An isoleucine on a helix of mycothiol acetyltransferase from Marinomonas spartinae sits at the center of this site, with several side chains of a 93-residue minibinder gathered around it.

Target sequence: MVVEHDEKTLLIRLARLNEAISLADCAHLSYKKYVEQLGQRPAPMLEDYIQIIQQHQVWVAEYHHRVVGFAVLKQTEEGYLLDNLAIHPDYQGLGVGGALLRHAEEQARQLGYSSIYLYTHERMLENQALYSRKGYREYERRQEAGYSRVFMRKTL

Starting binder: KFTKAELDYAKYMAYILKMMLAKNAKKLTIEQVEEFAENFAENIAGLERLEEYKAVFAKLVKELKAGKDIKEVVKEAAGDLDKIFAERYKEVQ

A model of the two together, with the target as the first chain:
């Protein structure tokens, strides 16, 4: 849910190309805590965000004129994918993640999808629990691109 | 006054920006490169506080407007930033 008032309005909008470094900043800061846990860098820390913005729908959360989080959405052969959701750690507690997730779900509905899916690493138990609380259910596990992934899906 | 952690992160993110700009140079306009540099300064901790950093970006913009190749300008700016980081590291050690 987006909460609006004068100086604390959280705005969800498409990323601008010149914001690629801001997306990288959010991703590197939010995912670095998992490097030791996984024994490798999570995929969002390896992305070229200039190319990601050019190739996919990237939505940013703007708060006080700063990008504080983003979501990457992809239409795939398997459905509508929330490919990445990252929140700048200094801006947690403002509902950024929830707002971006609800926006992603609404985008999927507007495109005619009956569900939205995502994946997270099997060792990222906090993420799995978060998405479960948001109505996502595990439906598959895969070994892909060197990562052990848990696939979750929510009916819209 | 910068901590080692702040300098480490700023240097790391400067490297990330350099790699993104170099990889995508053929698809970017000079105006876009300038905007990337401004976003880095405004949104990555500490760097906008350095007069030397502002000089690096002013030179980068001037060279791009003079028609110099984006890859070469970005490489030169990265080298100039490395010198600034080296001086700031002396202050923390």
């Amino acid at each position: 849910m987006v909460v609006e008032h004068d100086e604390k309005t959280l705005l969800i909008r498409l990323a601008r190309l010149n914001e690629a470094i801001s997306l990288a900043d959010c991703a590197h800061l939010s995912y670095k805590k998992y490097v030791e846990q996984l024994g490798q860098r999570p995929a969002p820390m390896l992305e070229d965000y200039i190319q990601i913005i050019q190739q996919h729908q990237v939505w940013v959360a703007e708060y006080h004129h700063r990008v504080v989080g983003f979501a990457v959405l992809k239409q795939t052969e398997e459905g509508y994918l929330l490919d990445n959701l990252a929140i700048h750690p200094d801006y947690q507690g403002l509902g950024v993640g929830g707002a971006l997730l609800r926006h992603a779900e609404e985008q999927a509905r507007q495109l005619g999808y009956s569900s939205i899916y995502l994946y997270t690493h099997e060792r990222m138990l906090e993420n799995q629990a978060l998405y479960s609380r948001k109505g996502y259910r595990e439906y598959e596990r895969r070994q892909e691109a060197g990562y052990s992934r848990v696939f979750m899906r929510k009916t819209l | 006054k910068f901590t080692k952690a702040e300098l480490d992160y700023a240097k790391y993110m400067a490297y990330i920006l350099k790699m993104m700009l170099a990889k995508n140079a053929k698809k970017l306009t000079i105006e876009q490169v300038e905007e990337f540099a401004e976003n880095f300064a405004e949104n990555i901790a500490g760097l906008e506080r350095l007069e030397e950093y502002k000089a690096v970006f002013a030179k980068l913009v001037k060279e791009l407007k003079a028609g110099k190749d984006i890859k070469e300008v970005v490489k030169e700016a990265a080298g100039d930033l490395d010198k600034i980081f080296a001086e700031r590291y002396k202050e923390v050690q």

That isoleucine is the target's I21, and the binder meets it with helices 1 and 2. Each variant mutates the best binder so far, the incumbent, and is compared with it. Nothing here is tested at the bench: structures and binding effects are all computed.

## Variant 1

Problem: Binder M20 rests against target A20, I21, Y49 and I50, while K23 grazes target D48 and Q51. What follows from M to F at position 20 and K to Q at position 23?

Solution: Predicted affinity falls sharply, and no reliable complex emerges. A rigid ring may not fit where flexible methionine does.

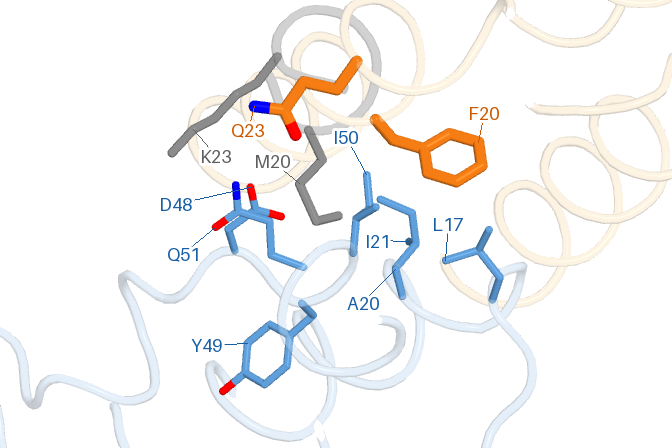
M to F at position 20 and K to Q at position 23 near target I21, D48 and I50, with old side chains gray, new ones orange and target residues blue. Dashes in these pictures mark polar contacts in a single prediction; the text counts only contacts that most of the models share.

## Variant 2

Problem: Binder N24 hydrogen-bonds to target D48, and F36 touches target L17, N18 and I50. How do N to L at position 24 and F to Y at position 36 fare?

Solution: The variant ranks far worse, its placement uncertain. Leucine cannot keep that hydrogen bond, and tyrosine may crowd its neighbors.

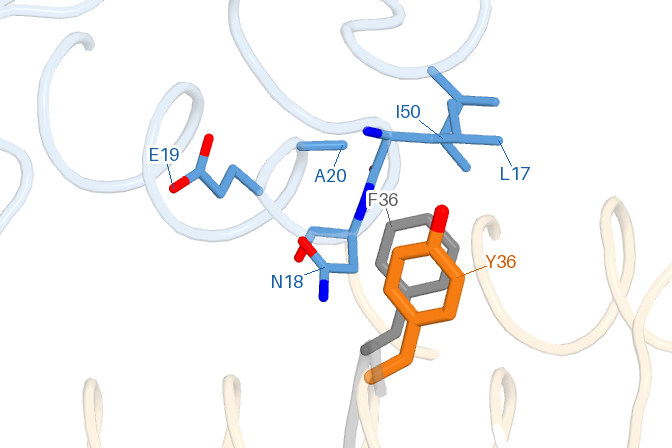
F to Y at position 36, beside target L17, N18 and I50.

## Variant 3

Problem: Binder M13 covers target I21, A24 and D25, and N43 hydrogen-bonds to target R66. What about M to Q at position 13 and N to D at position 43?

Solution: The calculation strongly disfavors them and finds no convincing pose. Glutamine probably suits the nonpolar patch less well than methionine.

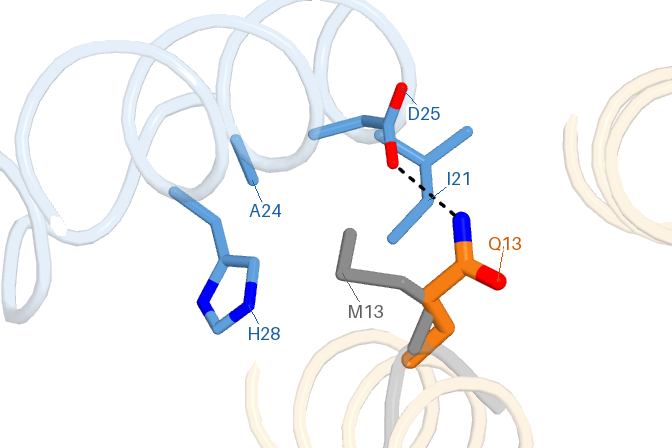
M to Q at position 13, near target I21, A24 and D25.

## Variant 4

Problem: Binder L17 leans on target I21, and F36 on target L17, N18 and I50. What comes of L to V at position 17 and F to Q at position 36?

Solution: The modelled interaction gets much weaker. Valine still reaches target I21, and glutamine hydrogen-bonds to the backbone of target L17. But binder M13 and I44 leave target I21, suggesting that the new bond cannot repay looser packing.

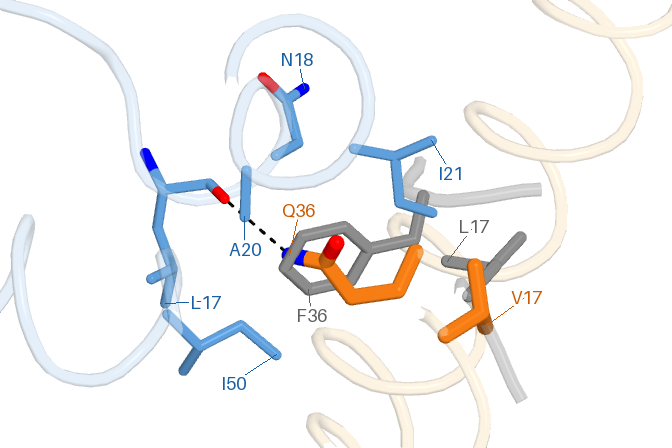
L to V at position 17 and F to Q at position 36, with target L17, I21 and I50.

## Variant 5

Problem: Binder K23 only brushes target D48 and Q51, as F40 does target I21. What do K to P at position 23 and F to I at position 40 do?

Solution: The modelled interface deteriorates badly, leaving no dependable pose. Proline lacks the backbone NH that a helix uses and may distort helix 1.

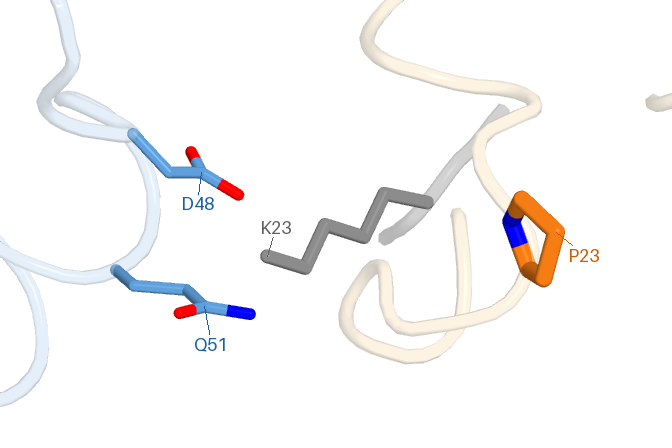
K to P at position 23, overlaid on the incumbent's pose near target D48 and Q51.

## Variant 6

Problem: Binder L21 hardly reaches target I50, and F40 skims target I21. What happens with L to Y at position 21 and F to I at position 40?

Solution: This pair ranks much worse and cannot be placed reliably. Such faint contacts don't explain it; the binder's own packing may suffer.

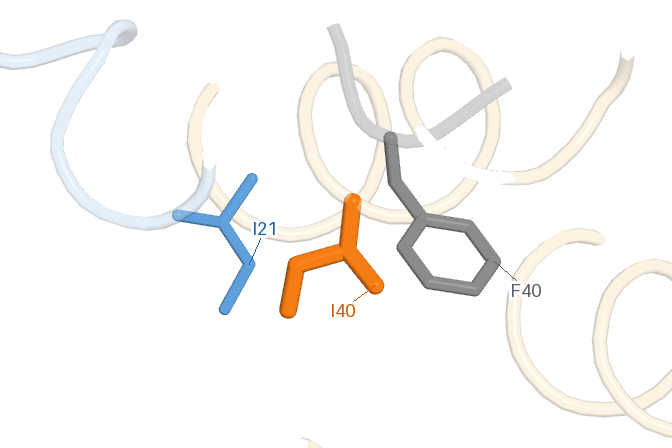
F to I at position 40, beside target I21.

## Variant 7

Problem: Binder Y9 hydrogen-bonds to target D25, and E35 to target N18. Where do Y to F at position 9 and E to I at position 35 lead?

Solution: Predicted affinity falls steeply, with the pose unresolved. Both mutations remove hydrogen-bonding groups, so either could be responsible.

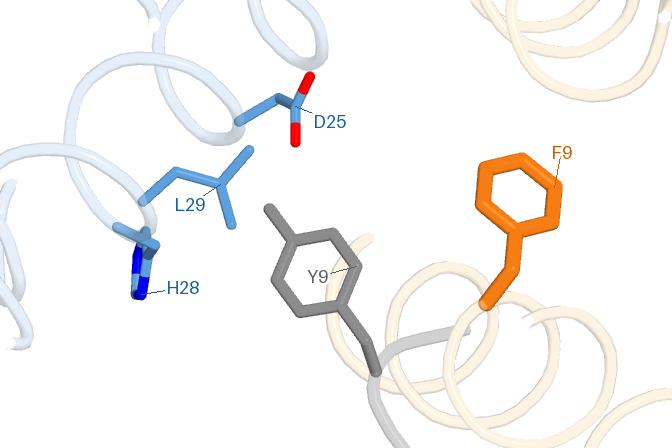
Y to F at position 9, overlaid on the incumbent's pose near target D25, H28 and L29.

## Variant 8

Problem: Binder M20 lies between target I21 and I50, and E35 bonds to target N18. How does the model treat M to R at position 20 and E to R at position 35?

Solution: Both together are heavily disfavored, and the docking is uncertain. Burying arginine's charge among nonpolar side chains is a plausible cost.

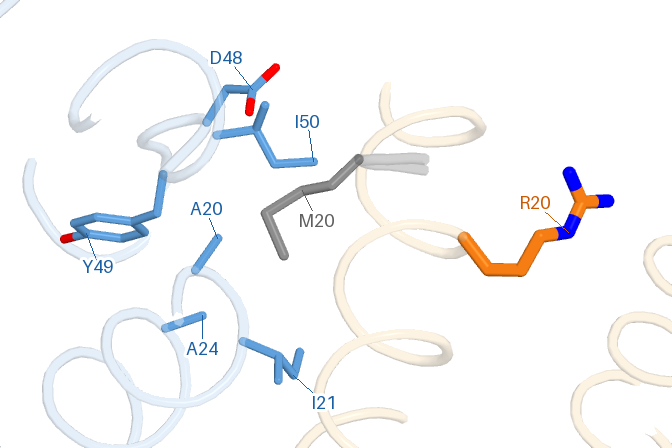
M to R at position 20, overlaid on the incumbent's pose among target I21, Y49 and I50.

## Variant 9

Problem: Binder E35 bonds to target N18, while F40 just meets target I21. What results from E to F at position 35 and F to M at position 40?

Solution: The ranking is far worse, without a trustworthy complex. Phenylalanine may be a poor partner for the target's polar asparagine.

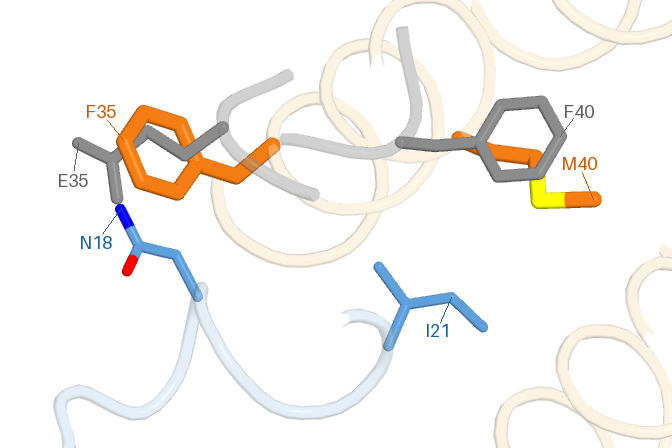
E to F at position 35 and F to M at position 40, with target N18 and I21.

## Variant 10

Problem: Binder N24 bonds to target D48, and F36 touches target L17, N18 and I50. What about N to D at position 24 with F to Y at position 36?

Solution: The modelled interaction weakens greatly, and no clear pose forms. The new aspartate may repel target D48, though tyrosine, shared with variant 2, is also suspect.

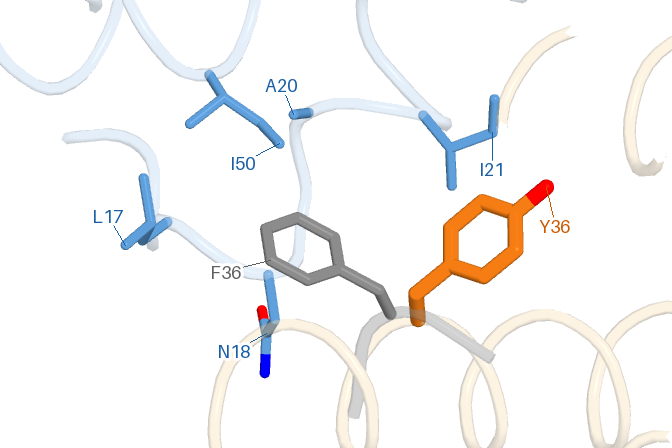
F to Y at position 36, overlaid on the incumbent's pose near target L17, N18 and I50.

## Variant 11

Problem: Binder I16 contacts target H28, and M20 spans target I21 and I50. How do I to Y at position 16 and M to V at position 20 compare?

Solution: Predicted affinity falls a long way, and the pose is doubtful. Valine may be too short to bridge the two isoleucines.

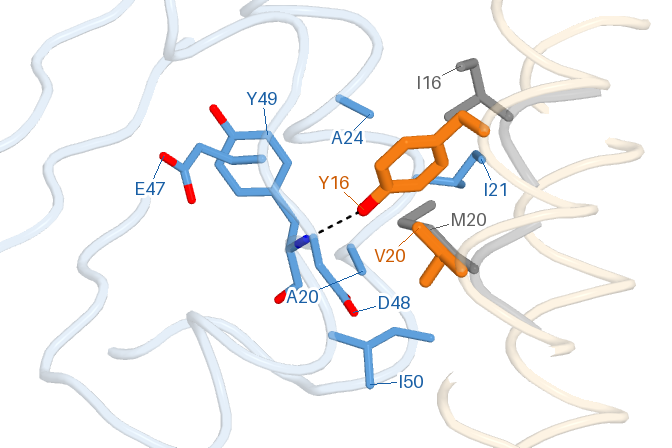
I to Y at position 16 and M to V at position 20, with target I21, Y49 and I50.

## Variant 12

Problem: Binder Y12 hydrogen-bonds to target H28, and F36 touches target L17, N18 and I50. What follows from Y to M at position 12 and F to L at position 36?

Solution: The modelled interface improves, and this becomes the incumbent. Methionine lies against target H28, and leucine keeps target N18 and I50. Binder M20, L28 and Q32 newly reach target D48, I50 and L17, respectively, while binder positions 12, 27 and 35 lose hydrogen bonds. Slimmer nonpolar side chains may let the surfaces settle together, though neither mutation is tested alone.

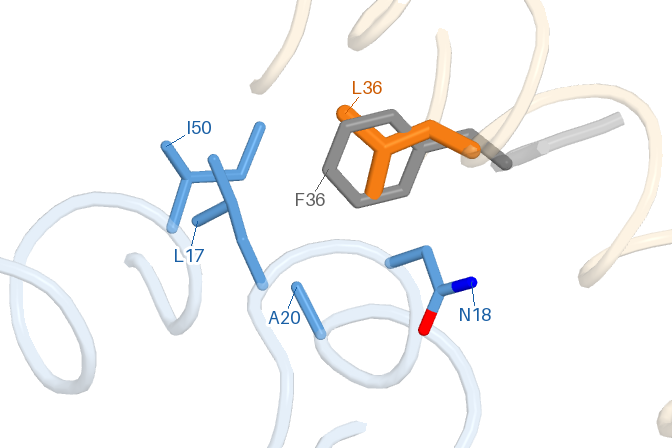
F to L at position 36, beside target L17, N18 and I50.

## Variant 13

Problem: Binder N43 now only grazes target S22, D25 and R66, and I70 on helix 4 has no lasting target contact. What do N to A at position 43 and I to E at position 70 bring?

Solution: Predicted affinity rises, and both mutations carry forward. Binder N39 gains contact with target I21, while M20 loses target A20. Neither new residue adds contacts, so the cause is unclear; alanine may steady helix 2.

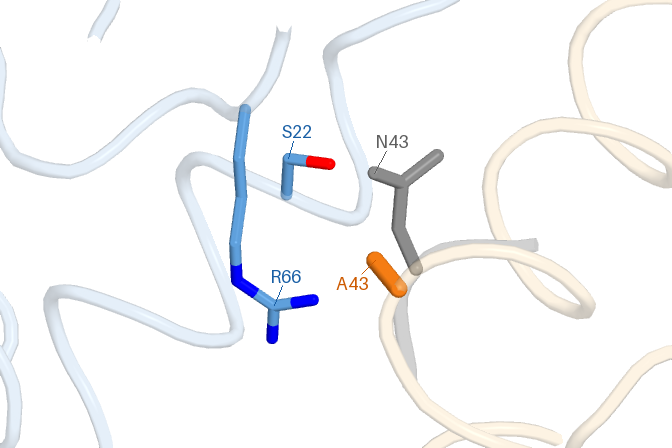
N to A at position 43, near target S22 and R66.

## Variant 14

Problem: Binder Y9 bonds to target D25 and touches target H28 and L29, while K23 skirts target D48 and Q51. What about Y to G at position 9 and K to L at position 23?

Solution: The variant ranks far worse, lacking a credible pose. Glycine removes both ring and hydroxyl, and may loosen the helix.

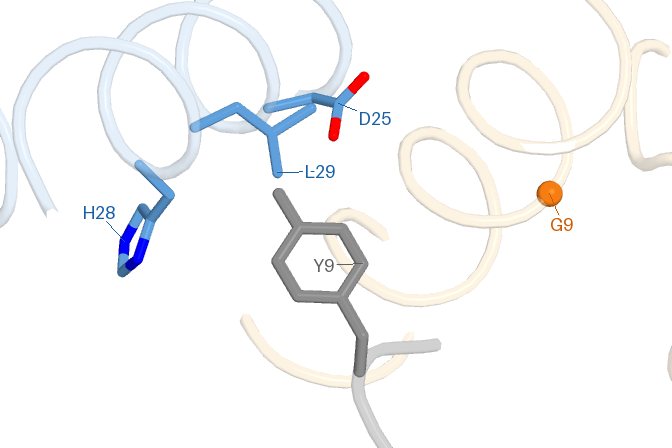
Y to G at position 9, overlaid on the incumbent's pose near target D25, H28 and L29.

## Variant 15

Problem: Binder M13 covers target I21, A24, D25 and H28, and I44 touches target D25. How do M to D at position 13 and I to L at position 44 fare?

Solution: The modelled interaction gets far weaker. Both new residues touch target I21, but the aspartate loses methionine's other contacts and sits close to target D25, where like charges probably repel.

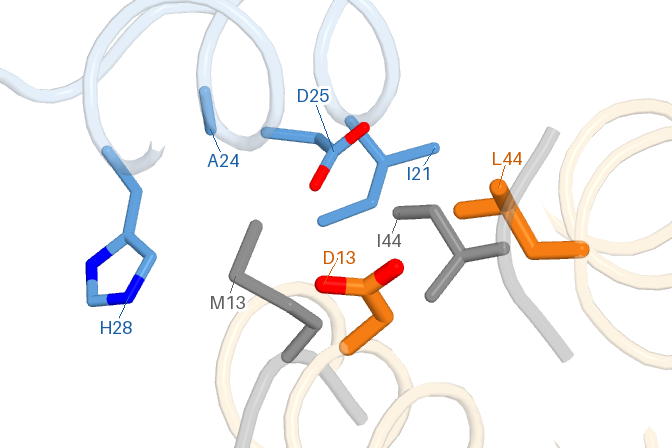
M to D at position 13 and I to L at position 44, with target I21 and D25.

## Variant 16

Problem: Binder M13 and L17 both press on target I21. What comes of M to S at position 13 and L to F at position 17?

Solution: The calculation strongly disfavors the pair and settles on no pose. Serine may leave a gap that the neighboring ring cannot fill.

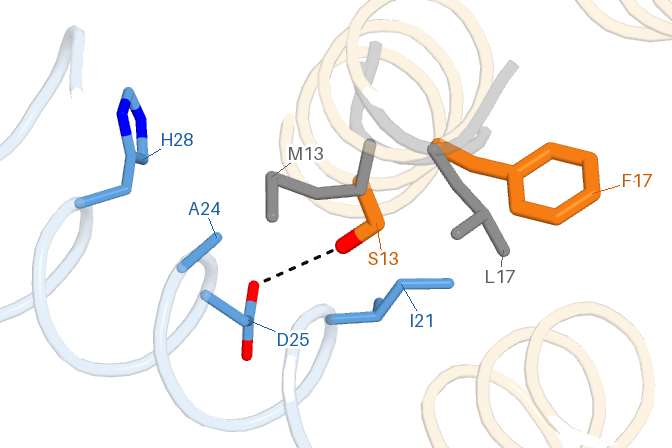
M to S at position 13 and L to F at position 17, with target I21 and A24.

## Variant 17

Problem: Binder M13 stretches from target I21 to H28, while L21 scarcely meets target I50. What happens with M to H at position 13 and L to F at position 21?

Solution: Predicted affinity falls markedly, with no reliable placement. Histidine, like the other replacements for M13, is more polar and may suit this patch poorly.

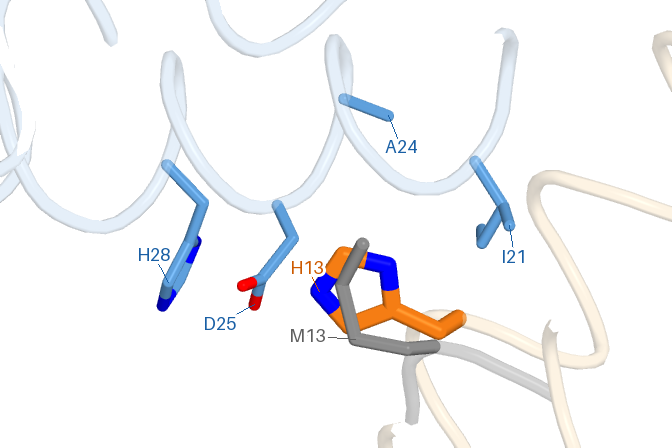
M to H at position 13, near target I21, A24, D25 and H28.

## Variant 18

Problem: Binder F40 now rests on target I21, and I44 on target D25. Where do F to H at position 40 and I to Y at position 44 lead?

Solution: The modelled interface deteriorates severely. Histidine keeps target I21, tyrosine hydrogen-bonds to target D25, and binder N39 bonds to the backbone of target N18. Yet binder L17 and N39 leave target I21, and that lost packing probably outweighs the new bonds.

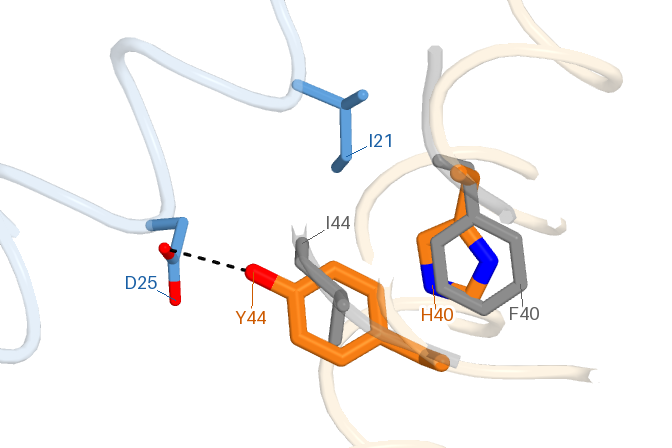
F to H at position 40 and I to Y at position 44, with target I21 and D25.

## What the target wants

The best design is variant 13, which adds M12, L36, A43 and E70 to the starting binder. It ranks far better than the start, with a confidently predicted interface.

Final binder: KFTKAELDYAKMMAYILKMMLAKNAKKLTIEQVEELAENFAEAIAGLERLEEYKAVFAKLVKELKAGKDEKEVVKEAAGDLDKIFAERYKEVQ

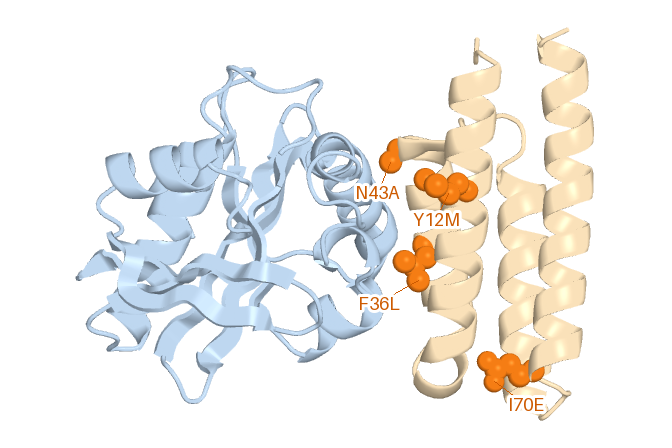
The final complex, target pale blue and binder pale orange, with mutated side chains as orange spheres.

The predictions favor nonpolar cover over target I21, supplied by binder M13, L17, M20 and F40, with flexible methionines at 13 and 20. Binder M12 and I16 lie against target H28, L28 meets target I50, and a medium-sized leucine suits position 36 near target N18.

Around this core, the favored design keeps hydrogen-bonding side chains: binder Y9 for target D25, N24 for target D48, K27 (its bond restored) for target Q54 and N39 for target S22.

The calculations argue against polar residues at binder position 13, acids facing target D25 or D48, proline or glycine in helix 1, and new hydrogen bonds that cost packing on target I21. Because every variant changes two positions, these preferences remain inferences.